Student: What is the starting design, and how does it sit on its target?
The target, L-dopachrome isomerase from unclassified Bacteroidota: MPLIRIQTNTFIENYGKLSEALTVLASEWLNKPKKYIMVMFMPELSMTMAGNFEPCAFIEFSSISLERSQIKPISIGLTNYISRELNIRSDRIYIEFKNAEAECWSCDGVTFG
The starting nanobody: QVQLVESGGGLVQAGGTLKLSCAASGSISSFSGMAWYRQAPGKQRELVASINKGGYTNYADSVKGRFTISKDNAENTLYLRMNSLKPEDTAVYYCKAAITESGRRYSYWGQGTQVTVSS

Computed backbone of the complex, before any changes:
Amino acid sequence: MPLIRIQTNTFIENYGKLSEALTVLASEWLNKPKKYIMVMFMPELSMTMAGNFEPCAFIEFSSISLERSQIKPISIGLTNYISRELNIRSDRIYIEFKNAEAECWSCDGVTFG
Amino acid sequence: QVQLVESGGGLVQAGGTLKLSCAASGSISSFSGMAWYRQAPGKQRELVASINKGGYTNYADSVKGRFTISKDNAENTLYLRMNSLKPEDTAVYYCKAAITESGRRYSYWGQGTQVTVSS
């Protein structure tokens, strides 16, 4: 089930707005119900890229049954959204995609595999 | 553990200038970032301007070009210079400090200073 974890050295103004938008986007990208989507923010970090503190972000996008054909469109869409909303240059946004095994993901004490 | 005390608020006519200060009890050079927020009556607290550890700044669209955030590491003080003030800028202004320690993130807030911009 999907998790989007956003780590950044920027300040975030409206977590609710961002979380709601990312939940909708992830549901559309993955064709999965919104109720299974989790969004996590870790802002205001001491982070550098290329040795400097200019705004940057590292994003972890995890899901069960994440297909390779889904990755490139999500990469483009997620980068563009985060760049616009957080005022971060797109070339300073890393996204790591993780395809999780269903048996290694649990909710309510029950694995998905 | 970090105390933040804002000052410099007050009543000013539209078009006027104010300079807010936020004195910190700790060494601000070690903070991951600092910011000014504001809260108008009946509204949610909003980010006005931020400055990260490397000195990179960001501003809300509504204040861009009019407000300037800066810090003085030697004086452990964060500043907000507000030019061309508008009645819409009327709010309580809060200082925030962000500190990352041992992989944990901590936030500290000041008590706020009132800014009132009359027409």

Tutor: The structures and outcomes here are model predictions, and experiments might show otherwise. Numbering runs sequentially along each chain, with no antibody scheme.

The binder's A35 and S50 rest on target F11, and its L47 on target E13. In CDR2, N52, K53 and Y56 meet the target loop from F53 to P55. Binder S32, K96, A98 and R105 gather around the target stretch from P43 to S46, with K96 and R105 forming salt bridges to E44.

Student: Would you keep or drop the binder mutation N52->H, in CDR2?

Tutor: Drop it; predicted binding suffers. The asparagine hydrogen-bonds to the backbone of target F53, and with histidine no reliable pose emerges. The ring may be unable to reproduce that bond.

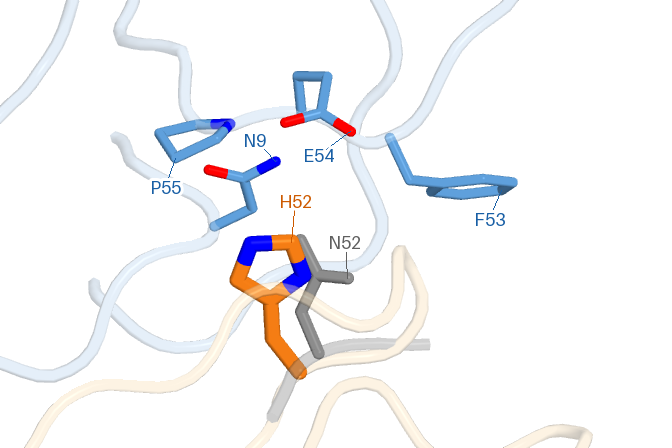
N52->H beside target F53, E54 and P55, with the old side chain gray, the new one orange and target residues blue. Only one of the repeated predictions is pictured each time, with dashes for its possible hydrogen bonds; only those that persist from model to model count as bonds in the text.

Student: Would you expect K53->M + Y56->L to destabilise the complex?

Tutor: Yes, it is predicted to be less stable. Both CDR2 residues lie against target F53, and the tyrosine also covers E54 and P55. The variant's placement is uncertain, and this candidate alone cannot tell us which mutation is responsible.

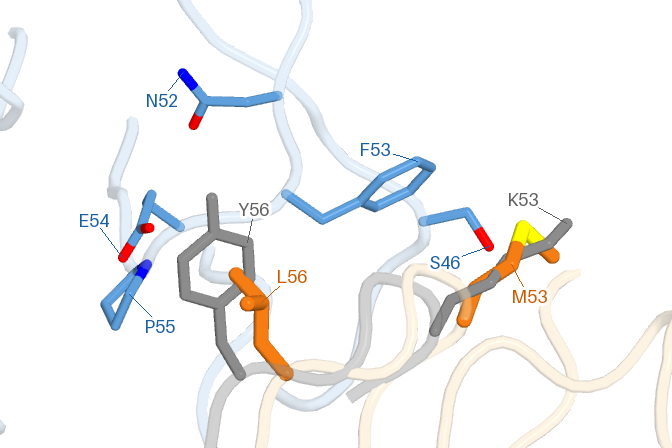
K53->M + Y56->L near target F53, E54 and P55.

Student: Does T100->D, in CDR3, bind more tightly than the running best?

Tutor: Yes, it is modelled as tighter. Threonine only grazes target E44, L45 and S46, whereas aspartate nestles against L45 and hydrogen-bonds to the backbone of S46. A carboxylate is a good partner for a backbone NH, which may explain the gain, although binder R105 loses its packing against target P43. This becomes the running best.

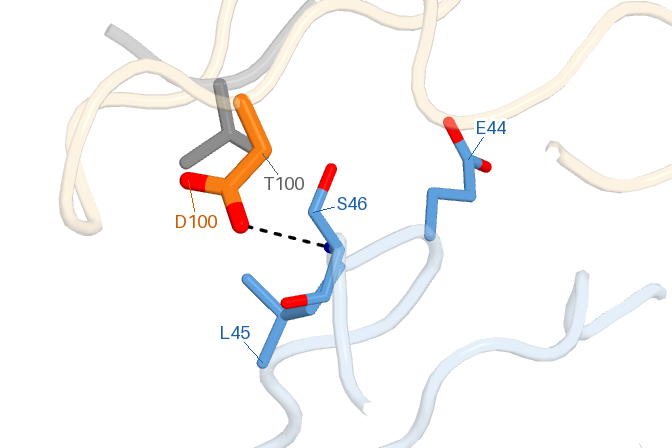
T100->D beside target E44, L45 and S46.

Student: Is K53->I + D100->K a stronger binder than the running best?

Tutor: No, it is predicted to be far weaker, with no dependable pose. Lysine cannot accept a hydrogen bond from target S46 as aspartate can, but a branched isoleucine next to target F53 could also contribute.

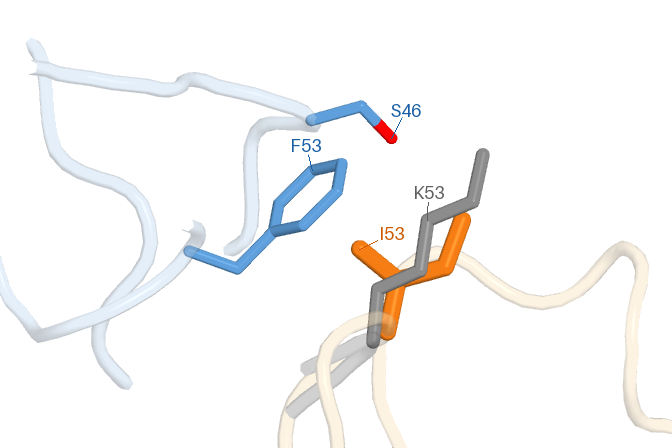
K53->I with target S46 and F53.

Student: What happens to binding with G54->K + A98->H?

Tutor: Computed binding falls sharply. The CDR2 glycine just brushes target F53, and the CDR3 alanine sits against target E44. Both replacements are much larger, so crowding is plausible, though the variant cannot be placed with confidence.

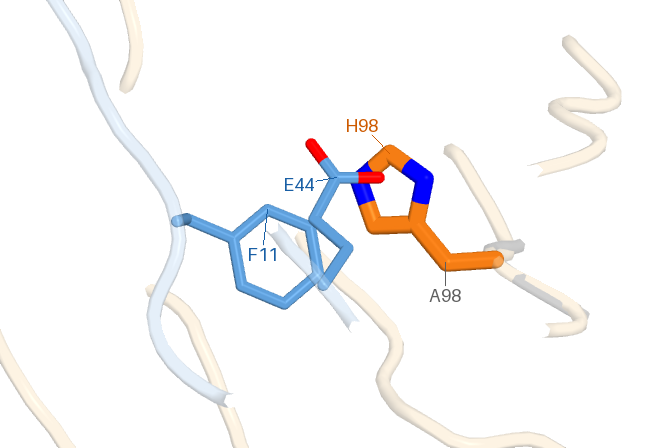
A98->H near target F11 and E44, with the variant laid onto the earlier design's pose.

Student: Would you keep S32->R + D100->L?

Tutor: Drop it; predicted binding suffers badly, and no clear pose remains. Serine in CDR1 bonds to the backbone of target E44, aspartate bonds to that of S46, and both touch L45. Either loss could matter.

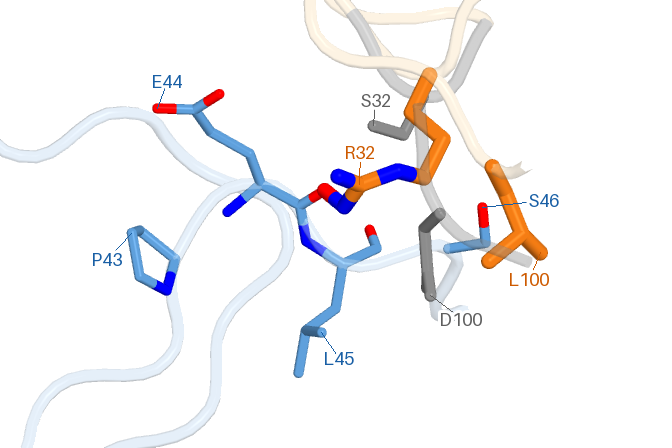
S32->R + D100->L along target P43, E44, L45 and S46.

Student: Would S50->L + K96->R destabilise the complex?

Tutor: Yes, severely, in the prediction. The CDR2 serine touches target F11, and the CDR3 lysine pairs with target E44. Arginine preserves the charge but has a broader tip, which might fit poorly. Without a trustworthy pose or separate variants, that is only a guess.

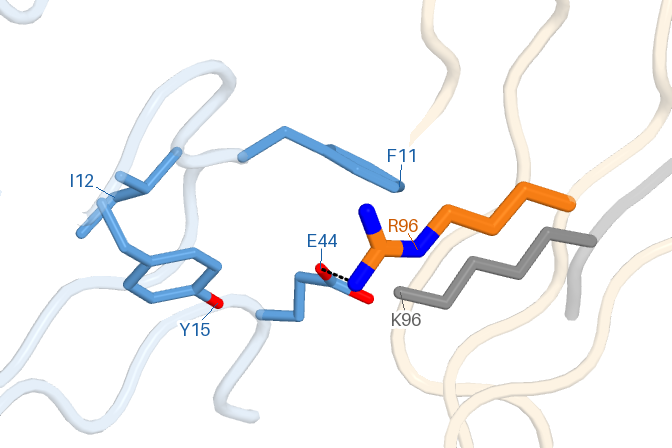
K96->R near target F11, I12, Y15 and E44.

Student: Does R105->Y, in CDR3, tighten binding relative to the running best?

Tutor: No, modelled binding is weaker. Arginine bonds to the backbone of target P43 and leans on L45. Tyrosine instead packs against E44 and hydrogen-bonds to it. The new contacts apparently do not repay the old ones, and losing a positive charge near that glutamate may also hurt.

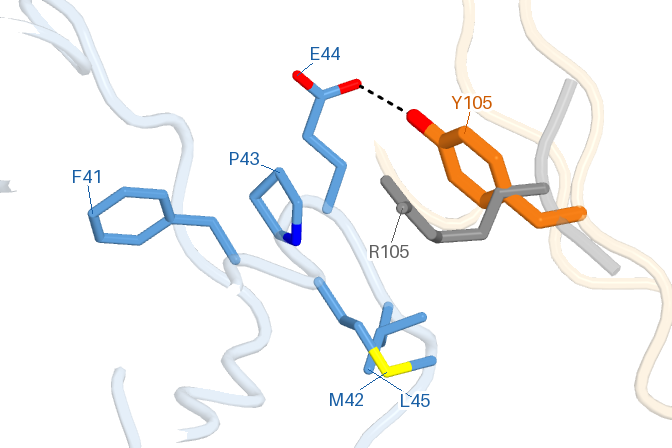
R105->Y beside target M42, P43, E44 and L45.

Student: Is G54->H stronger than the running best?

Tutor: No, it is predicted to be much weaker, and its pose is unresolved. Glycine hardly contacts target F53, so lost contacts explain little. This CDR2 position may need glycine's small size or backbone freedom, which would fit the earlier lysine result too.

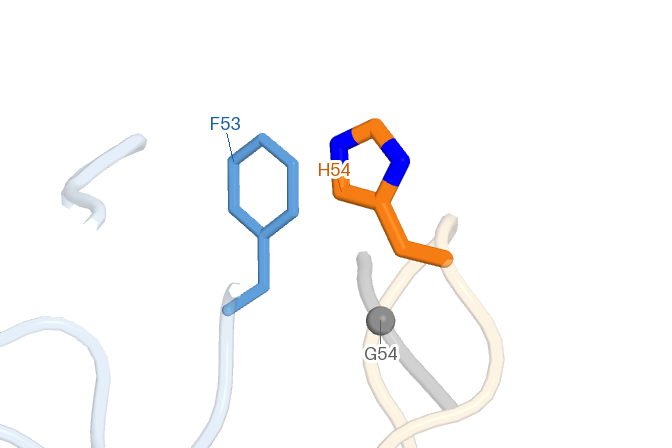
G54->H beside target F53.

Student: What happens with Y56->R + A98->G?

Tutor: Binding is expected to drop steeply, and no convincing pose appears. The pair removes an aromatic ring from the target's F53 to P55 loop and a methyl group from beside its E44. Their effects cannot be separated.

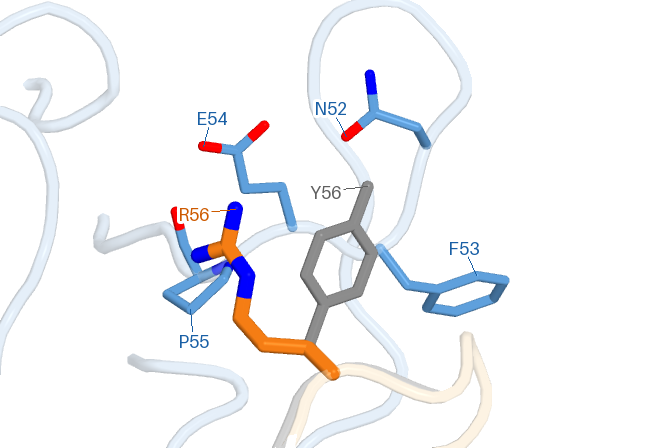
Y56->R near target F53, E54 and P55, with the variant laid onto the earlier design's pose.

Student: Keep or drop S32->L?

Tutor: Drop it; computed binding suffers greatly, and the placement becomes unreliable. Serine touches target L45 and S46 while bonding to the backbone of E44. Leucine is bulkier and has no hydroxyl, so this spot may need a small polar group.

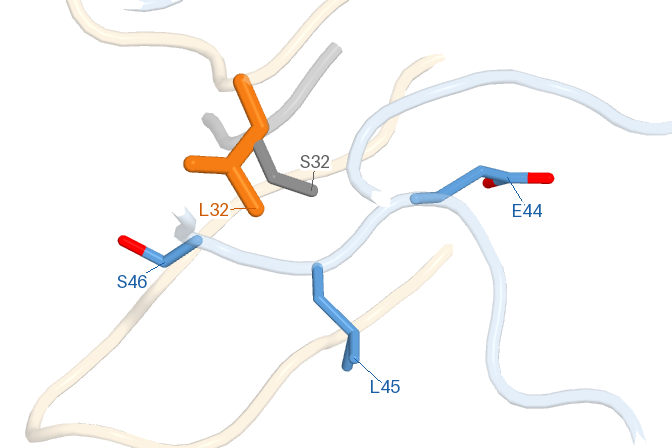
S32->L beside target E44, L45 and S46.

Student: Would K53->M alone destabilise the complex?

Tutor: No, predicted stability stays about the same, so the running best stands. Methionine lies against target F53 just as lysine does, suggesting that the long chain matters more than its charge. It also makes Y56->L the likelier cause of that earlier pair's loss.

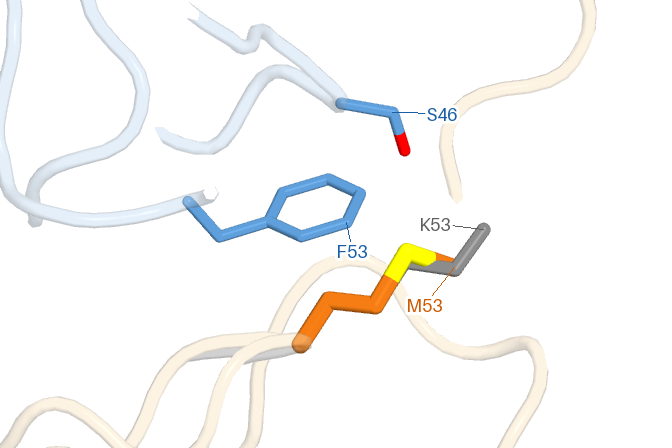
K53->M with target S46 and F53.

Student: Does S32->G bind more tightly than the running best?

Tutor: No, predicted binding is far weaker, without a settled pose. Glycine cannot crowd anything, so bulk alone does not explain the losses here. Arginine, leucine and glycine all lack serine's hydroxyl, which points to its likely role in the bond to target E44.

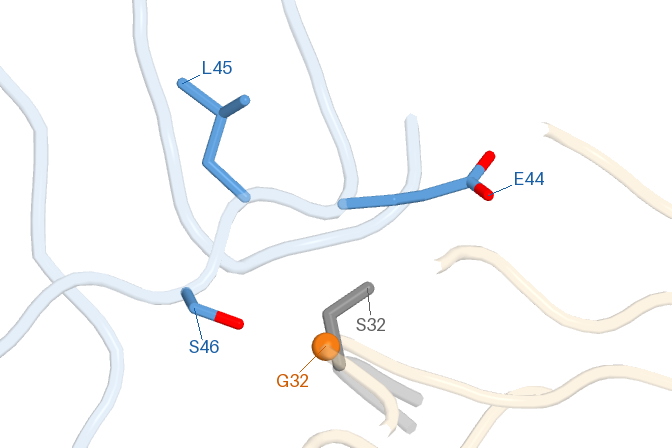
S32->G beside target E44, L45 and S46.

Student: Is G33->K + G103->A a stronger binder?

Tutor: No, it is modelled as much weaker, and its position is uncertain. G33 in CDR1 skims target F11, while G103 in CDR3 makes no lasting contact. A long, charged lysine may suit that phenylalanine poorly, or alanine may alter the CDR3 loop.

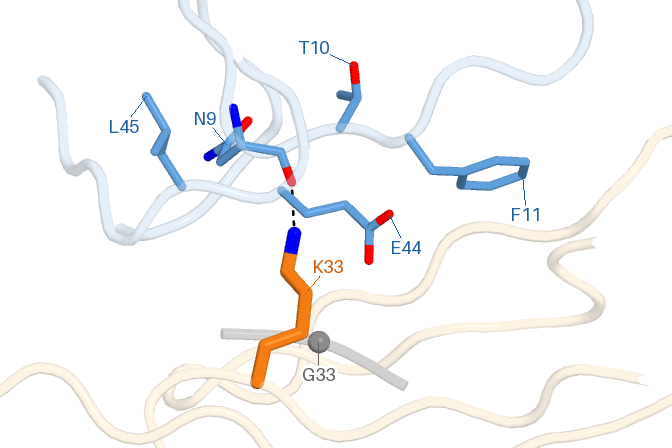
G33->K near target T10, F11, E44 and L45.

Student: What does S107->F, in CDR3, do to binding?

Tutor: Predicted binding goes down a long way. Serine scarcely reaches target E44, and the variant has no reliable pose, so contacts do not explain the result. A large ring might disturb the neighbouring residues.

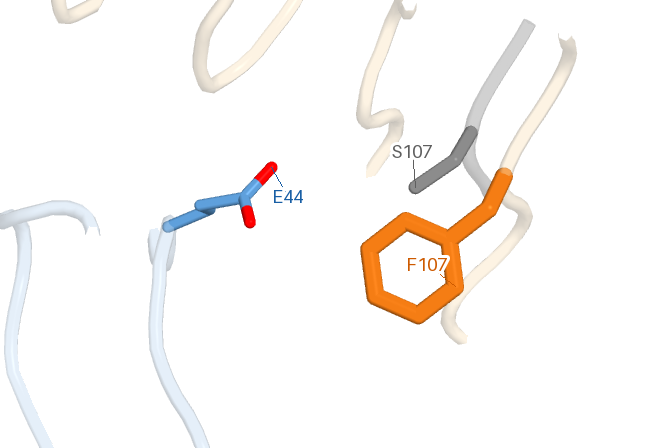
S107->F near target E44.

Student: Would you keep G33->A + S50->W?

Tutor: Keep it; predicted binding improves. Alanine now packs against target F11, which glycine only skimmed, and tryptophan covers both T10 and F11, where serine reached only F11. Binder L47 gains a backbone hydrogen bond to target E13, while binder S32 loses touch with target L45, and binder Y56 with target F53. More nonpolar surface around F11 plausibly helps, though neither mutation earns the credit alone. This becomes the running best.

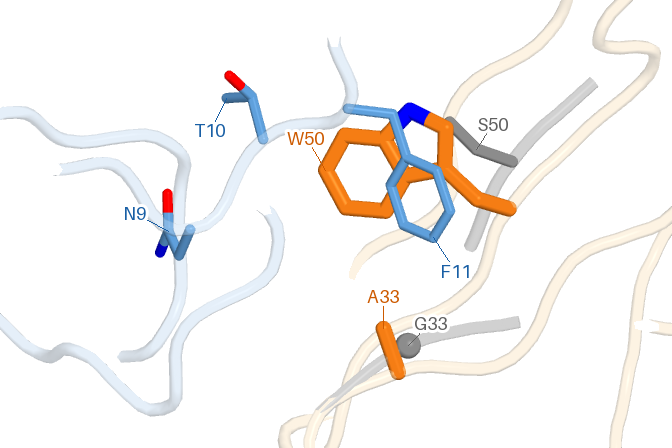
G33->A + S50->W beside target N9, T10 and F11.

Student: Which design is best overall?

Tutor: The one carrying G33->A + S50->W + T100->D. It is predicted to bind far better than the start, with moderate confidence in the interface.
Its sequence: QVQLVESGGGLVQAGGTLKLSCAASGSISSFSAMAWYRQAPGKQRELVAWINKGGYTNYADSVKGRFTISKDNAENTLYLRMNSLKPEDTAVYYCKAAIDESGRRYSYWGQGTQVTVSS

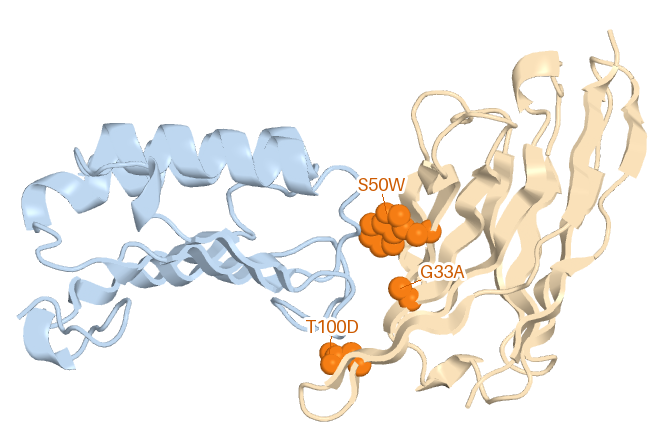
The whole final complex, with the target pale blue, the binder pale orange and side chains that differ from the start as orange spheres.

Student: So what does this target want from a binder?

Tutor: The predictions favor nonpolar cover for target F11, supplied by binder A33, A35, L47 and the large ring of W50.

Along the target's P43 to S46 stretch, they favor polar side chains that reach the backbone: binder S32 to E44, D100 to S46 and R105 to P43. Binder K96 supplies a salt bridge to target E44, with the small A98 alongside, though those two are only ever changed in pairs with other residues.

At the target's F53 to P55 loop, they favor the binder's asparagine at 52 for its backbone bond, a long chain such as lysine or methionine at 53, glycine at 54 and probably tyrosine at 56.

They argue against replacing the binder's S32, putting histidine at 52 or tyrosine at 105, and adding bulk at 54 or 107, even though those two positions hardly touch the target.